The target was a thioredoxin domain-containing protein from Bacillales, possibly a single domain of it: MQAPQFQLKEMSSGVEWSLEQLKGKPVLLTFWASWCPDSSADLVQKNRFYEQMNVDSPLQFVTINVTGRERREEDPEMYVENNNYRFPVLQDEGVDTYRRYKCEGVPSTFIIDEQGDIVAQYGDKASFIDIMQSLQKVNSI

The starting antibody Fv, numbered sequentially along its heavy (H:) and light (L:) chains, was: VH: EVTLKESGPALVKPTQTLTLTCTFSGFSVSNFVFQAGWIRQPPGKALEWLANINWADRKDYNPSLKNRLTISKDTSKNQVVLTMTNMDPVDTATYYCARLIYGIPPVWGQGTMVTVSS VL: DIQMTQSPSSLSASVGDRVTITCLASEDIDDDLAWYQQKPGKAPKLLIYAADDLHSGVPSRFSGSGSGTDYTLTISSLQPEDFATYYCQQYHALPYTFGGGTKVEIK

This is the structural model for those sequences.
Amino acid sequence: MQAPQFQLKEMSSGVEWSLEQLKGKPVLLTFWASWCPDSSADLVQKNRFYEQMNVDSPLQFVTINVTGRERREEDPEMYVENNNYRFPVLQDEGVDTYRRYKCEGVPSTFIIDEQGDIVAQYGDKASFIDIMQSLQKVNSI
Amino acid sequence: EVTLKESGPALVKPTQTLTLTCTFSGFSVSNFVFQAGWIRQPPGKALEWLANINWADRKDYNPSLKNRLTISKDTSKNQVVLTMTNMDPVDTATYYCARLIYGIPPVWGQGTMVTVSS
Amino acid sequence: DIQMTQSPSSLSASVGDRVTITCLASEDIDDDLAWYQQKPGKAPKLLIYAADDLHSGVPSRFSGSGSGTDYTLTISSLQPEDFATYYCQQYHALPYTFGGGTKVEIK
């Protein structure tokens, strides 16, 4: 199942990122909102994983802040800054990308292979270890 | 389903070098999320971490066992290998390999008992 | 090295009892703590990671709590299959270290 396309601005740089630019590489994609306790618990574990990633890893670790589900415009940037998160944060256009991925809430996690196909997806109650174990299904060759 | 199986000698004489092999099935040691480690447990005692290795060949060792440990991958055999020099009776233990996720071992091998005795 | 002090070293309890095991780290480990169950002759089994996250397939009677240096494993209603030794482990800093274990005996 082909992952829906997106072209979104990265929060810190303002540079646009697209799923098409990531094609040929596996992608771990996380949708989140700053107010959500389940998102916060999930992102802490994922950020620790991100910080341990080798710079030569083929995995593209990407997050999307669902701006249309935020309470205040400034909350996502303050949240990222306060938690010292280092991973990329793309800003949704309201809920557009969130809806096209058919997310049922936050956090939502998608594993996208090198061909751009969704090979796994997880909702807000997924175990971090189960998500990371599913990355073994992605063929980087 | 990922499985791990340790292999190596059950009996080693003092001063000899121990070589243990962990064979992975269902998961490649070359996979970009691969991480593995070795943990031992002396009879009736607590677990002791020994060494880790990841896909990028980054290695970490327990400093209390410095210079005695070497961890490596054999990608052609899909194995992780641990070598421990200058074995002593206090090194008698069950040795486990484990697949790690962020340093946490959700998958363990069954373990192999190594006795160091003259 | 971060020292992990686990207590009690052993306890006896009856089926249906609430059991609490404590793990004290010598410094703040920022919830980088796992709990394991080990039965005689078997490899350890991961129960909980990140202090309070239940590993997949582990019964809900197991729970973890705590923060900073003080962590607790709770079994809400002890079952016959819970007879085992339990270990905590920090993975905050190398070398990773384990608690001394708590042997839970069914009375």

All effects described here were computed from the interfaces of predicted structures, and none was measured.

The first mutant, H:F27→N, replaced a CDR-H1 ring that lay against Q136 of the target, whose residues carry no prefix. It ranked level with the starting design, which remained the baseline. The asparagine still reached Q136, and nearby H:N31 and H:V33 gained contacts there while H:Y102 lost R48. An aromatic ring therefore seemed dispensable at this position.

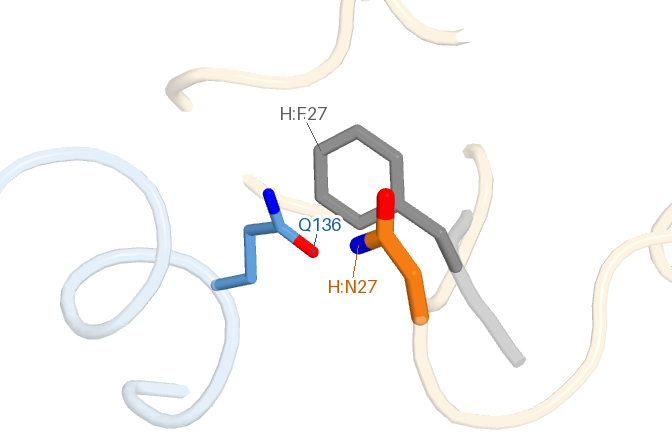
H:F27→N beside Q136, with the old side chain in gray, the new one in orange and the target in blue. Here and below, any dashes link polar atoms that lie close in one sampled model; the text follows the consensus of the predictions, so the two can differ.

The mutant H:W55→Q/H:I101→L/L:Y49→V altered three contact sites. H:W55 had touched S57, H:I101 had rested on M132 and Q133, and L:Y49 had lain against F128 and I129 while hydrogen-bonding to S127 and the F128 backbone. The modelled interface deteriorated sharply, and the baseline was kept. The mutant could not be placed reliably on the target, and no single substitution could be blamed.

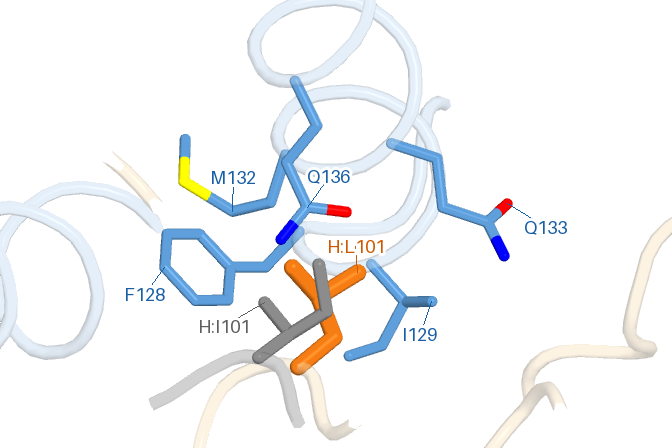
H:I101→L with I129, M132 and Q133.

In H:F32→Y/L:D32→R/L:S56→G, the phenylalanine had sat among P26, P58, L59, V138 and S140, the aspartate had formed a salt bridge with R48, and the serine had hydrogen-bonded to D130. This mutant ranked far lower and was discarded. Its binding geometry was uncertain. Repulsion between the new arginine and R48 was a plausible cause, although either accompanying substitution could have contributed.

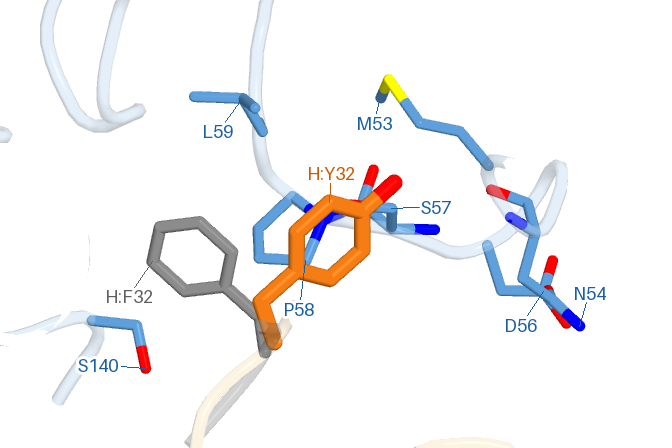
H:F32→Y laid onto the baseline pose, near S57, P58 and L59.

H:F32→T changed only the CDR-H1 phenylalanine that covered the loop residues P26, P58 and L59. The rank fell steeply, leaving the baseline in place. No dependable pose emerged, but a small polar threonine probably could not cover this largely nonpolar patch.

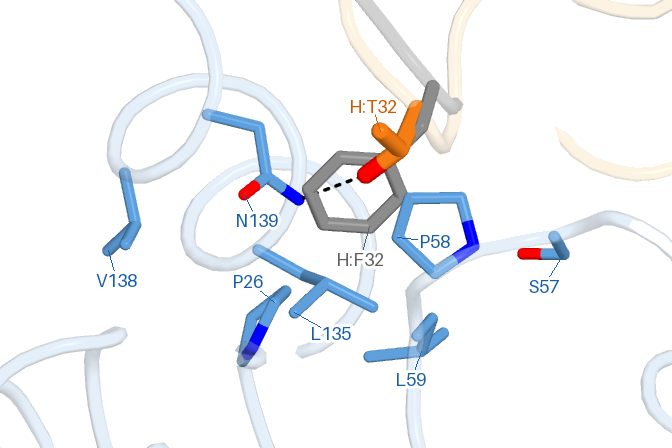
H:F32→T with P26, P58, L59 and V138.

In CDR-H2, H:W55→Y exchanged the tryptophan touching S57 for a smaller aromatic residue. The modelled interface improved, and this mutant became the baseline. The tyrosine kept S57 and both touched and hydrogen-bonded to the target's N54, although L:D30 lost its backbone hydrogen bond to R48. A ring bearing a hydroxyl appeared well suited to this polar loop.

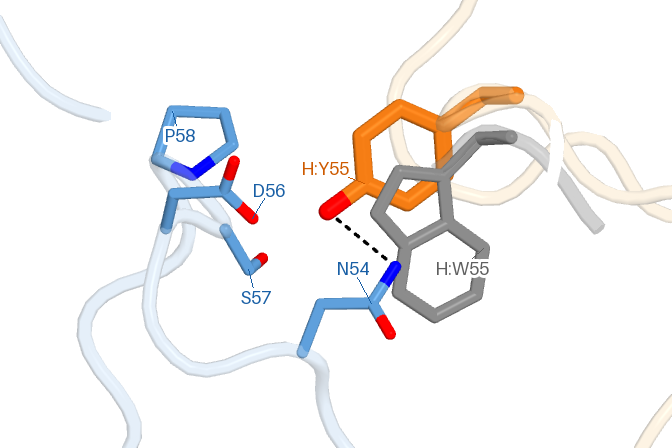
H:W55→Y beside the target's N54 and S57.

H:F27→Y/H:S30→A/H:I101→L involved the ring against Q136, a serine with no stable target contact, and the isoleucine on the helix bearing M132. It ranked far below the baseline and was dropped. No trustworthy pose was available to explain the loss. Both mutants containing H:I101→L had fared badly, which cast suspicion on that substitution without isolating it.

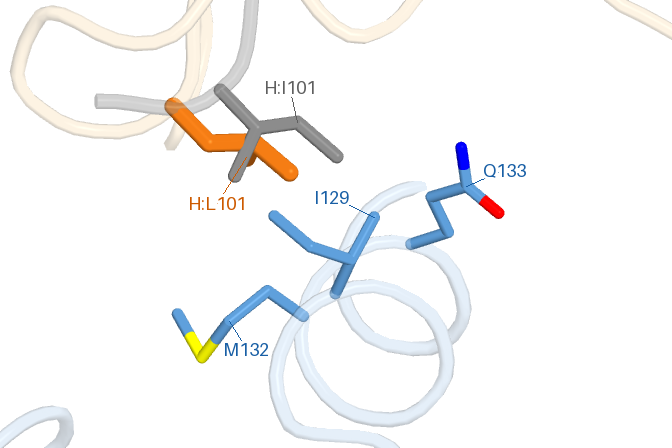
H:I101→L near I129, M132 and Q133.

H:S30→T/H:Q35→L/L:Y49→H combined two CDR-H1 positions lacking persistent target contacts with the framework tyrosine, which in this baseline touched I129 and hydrogen-bonded to the F128 backbone. The mutant ranked higher, and all three substitutions were carried forward. The histidine retained I129 but lost the hydrogen bond, and neither heavy-chain residue engaged the target, so the contacts did not explain the gain. An indirect effect on the antibody's own packing was possible.

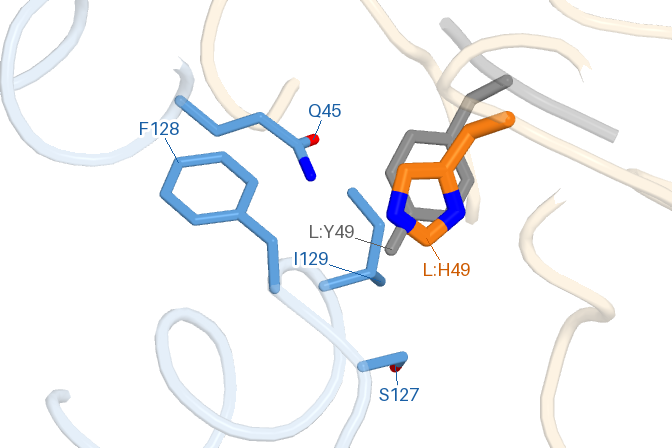
L:Y49→H with S127, F128 and I129.

Within CDR-H3, H:Y102→L replaced a tyrosine lying against R48 and Q52. The modelled interface improved, and the leucine joined the baseline. It preserved both contacts and added F49 and F128, thereby bridging two helical segments. A compact nonpolar side chain probably fitted against these phenylalanines more readily than the longer, hydroxyl-tipped ring.

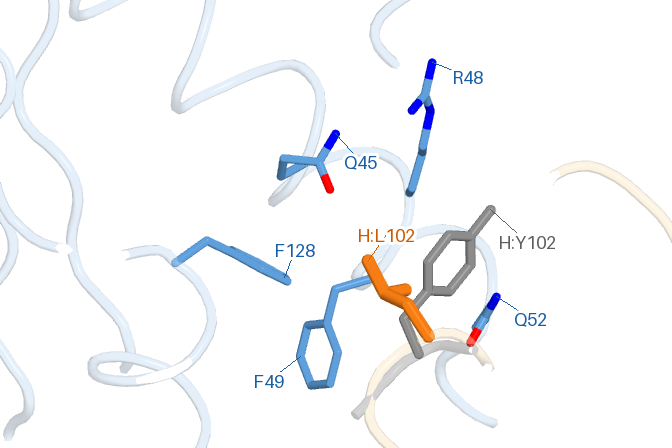
H:Y102→L among R48, F49, Q52 and F128.

L:H49→Y returned tyrosine to the framework position where histidine touched I129. The rank was essentially unchanged, and histidine stayed. Tyrosine recovered its contact with F128 and its hydrogen bonds to S127 and the F128 backbone, apparently for little net benefit. This suggested that the earlier gain owed more to H:S30→T, H:Q35→L or both, though the background had since changed.

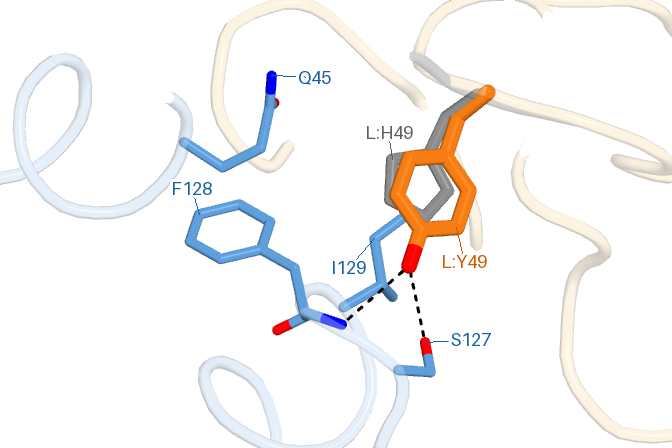
L:H49→Y beside S127, F128 and I129.

L:D32→E lengthened a CDR-L1 acid that lay against R48 and formed a salt bridge with it. The modelled interface neither improved nor deteriorated, so aspartate was retained. Glutamate kept the same interactions, while the backbone of L:Y91 gained a hydrogen bond to R48 and L:D30 lost its salt bridge. These shifts around the arginine may have cancelled out.

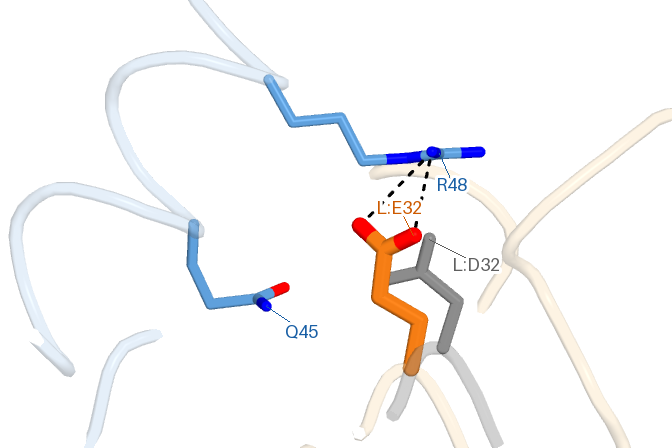
L:D32→E with Q45 and R48.

L:H49→D placed a negative charge where the histidine met I129. This mutant ranked alongside the baseline and was not adopted. Aspartate still touched I129, while H:V33 lost its contact with Q136. With histidine, tyrosine and aspartate performing alike, the position seemed to accept quite different polar side chains.

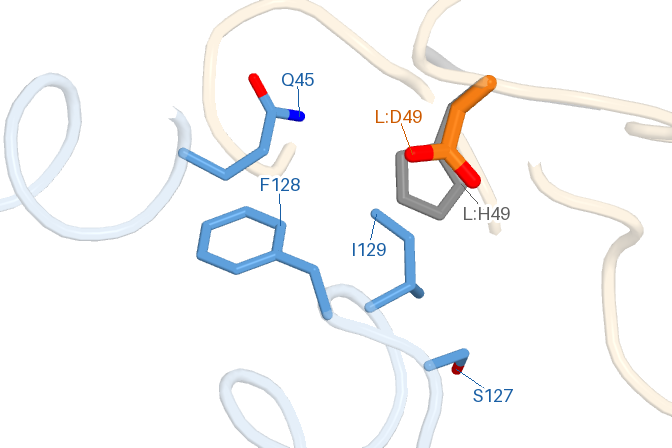
L:H49→D near S127, F128 and I129.

In CDR-H1, H:N31→S shortened a residue that hydrogen-bonded to the Q136 backbone. The rank held steady, and the baseline stood. Serine lost that bond and only grazed N139, while L:A50 came against Q45 and L:H55 against I129. Either the bond mattered little or the light-chain contacts compensated.

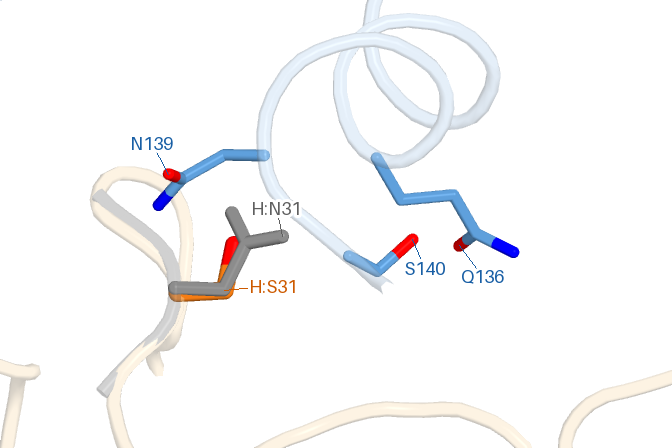
H:N31→S with Q136, N139 and S140.

H:I101→W enlarged the CDR-H3 residue that now rested on F128, I129 and M132. The modelled interface was comparable, and isoleucine was kept. Tryptophan gave up F128 but reached F49, Q133 and Q136 as well as I129 and M132. The site appeared to have room for a large hydrophobic group without rewarding the wider coverage.

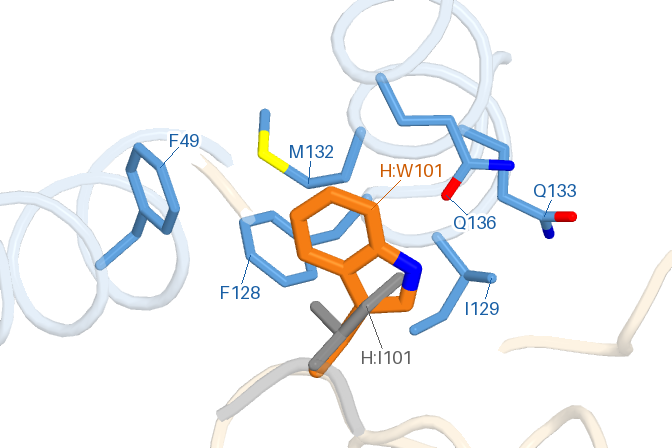
H:I101→W among F49, I129, M132, Q133 and Q136.

Further along CDR-H3, H:P106→N removed a proline in contact with I129. No appreciable change in rank followed, and the proline remained. Asparagine merely brushed Q133, but L:H55 settled against I129 and L:A50 against Q45, so the light chain may have made up for the lost packing.

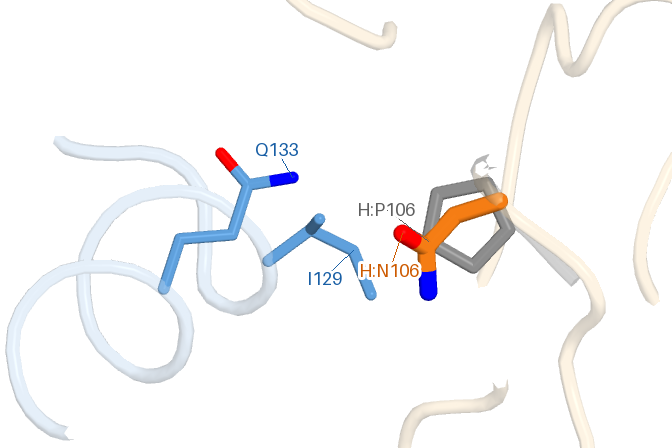
H:P106→N beside I129 and Q133.

H:N54→D put an acid in place of the CDR-H2 amide that hydrogen-bonded to the target's own N54. It ranked about the same and was not carried forward. The hydrogen bond persisted and L:H55 gained contact with I129. Since both side chains can accept a hydrogen bond, that ability may have mattered more than charge.

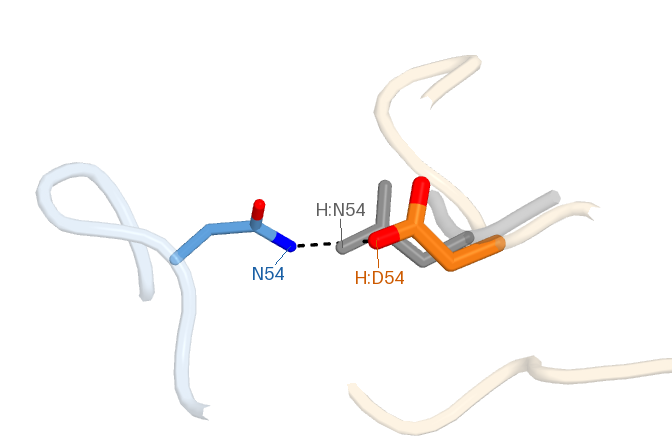
H:N54→D with the target's N54.

H:F32→L/H:P106→I/L:H55→V changed the phenylalanine on P26, P58 and L59, the proline on I129, and a CDR-L2 histidine that only skimmed I129. The modelled interface was on a par with the baseline, which was retained. Leucine kept the phenylalanine's contacts, isoleucine lay against Q133 instead of I129, and valine made no lasting contact. Set beside the threonine result, this suggested that H:32 needed nonpolar bulk more than aromaticity, although compensation among the substitutions could not be excluded.

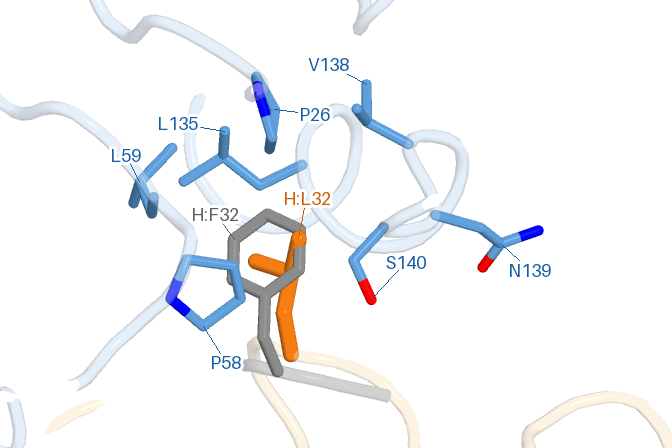
H:F32→L with P26, P58 and L59.

The best design overall carried H:S30→T/H:Q35→L/H:W55→Y/H:Y102→L/L:Y49→H. It ranked far higher than the start, and its interface was predicted with moderate confidence. Its sequence was: VH: EVTLKESGPALVKPTQTLTLTCTFSGFSVTNFVFLAGWIRQPPGKALEWLANINYADRKDYNPSLKNRLTISKDTSKNQVVLTMTNMDPVDTATYYCARLILGIPPVWGQGTMVTVSS VL: DIQMTQSPSSLSASVGDRVTITCLASEDIDDDLAWYQQKPGKAPKLLIHAADDLHSGVPSRFSGSGSGTDYTLTISSLQPEDFATYYCQQYHALPYTFGGGTKVEIK

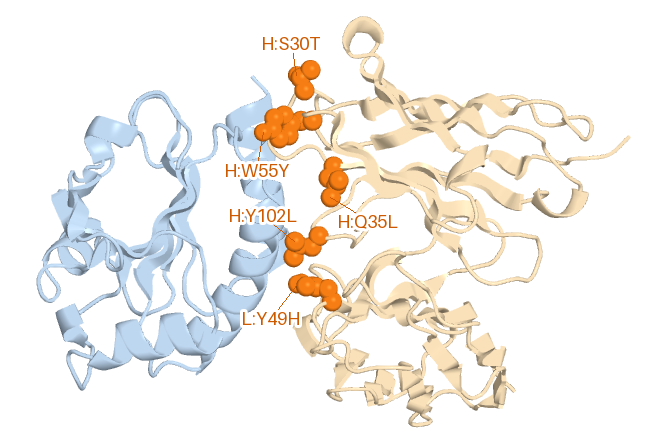
The final complex, with the target in pale blue, the binder in pale orange and side chains differing from the start as orange spheres.

Taken together, the predictions favored a hydrophobic CDR-H3 against the target's helices, with leucine at H:102 reaching F49 and F128, and isoleucine or tryptophan at H:101 covering I129 and M132. On the target's loops, they favored phenylalanine or leucine at H:32 for the P26, P58 and L59 patch, and tyrosine over tryptophan at H:55 beside N54 and S57. Around these lay polar contacts, including acids at L:30 and L:32 for R48, H:R99 for Q136 and L:S56 for D130, though none was shown individually to be essential. H:T30 and H:L35 were favored only as part of a combination.

The predictions argued most directly against a small polar residue such as threonine at H:32. Leucine at H:101 and a positive charge facing R48 also warranted caution, but appeared only alongside other substitutions. H:27, H:31, H:54, H:106 and L:49 each tolerated some variation, and extra hydrogen bonds or broader contact did not by themselves raise a design's predicted standing.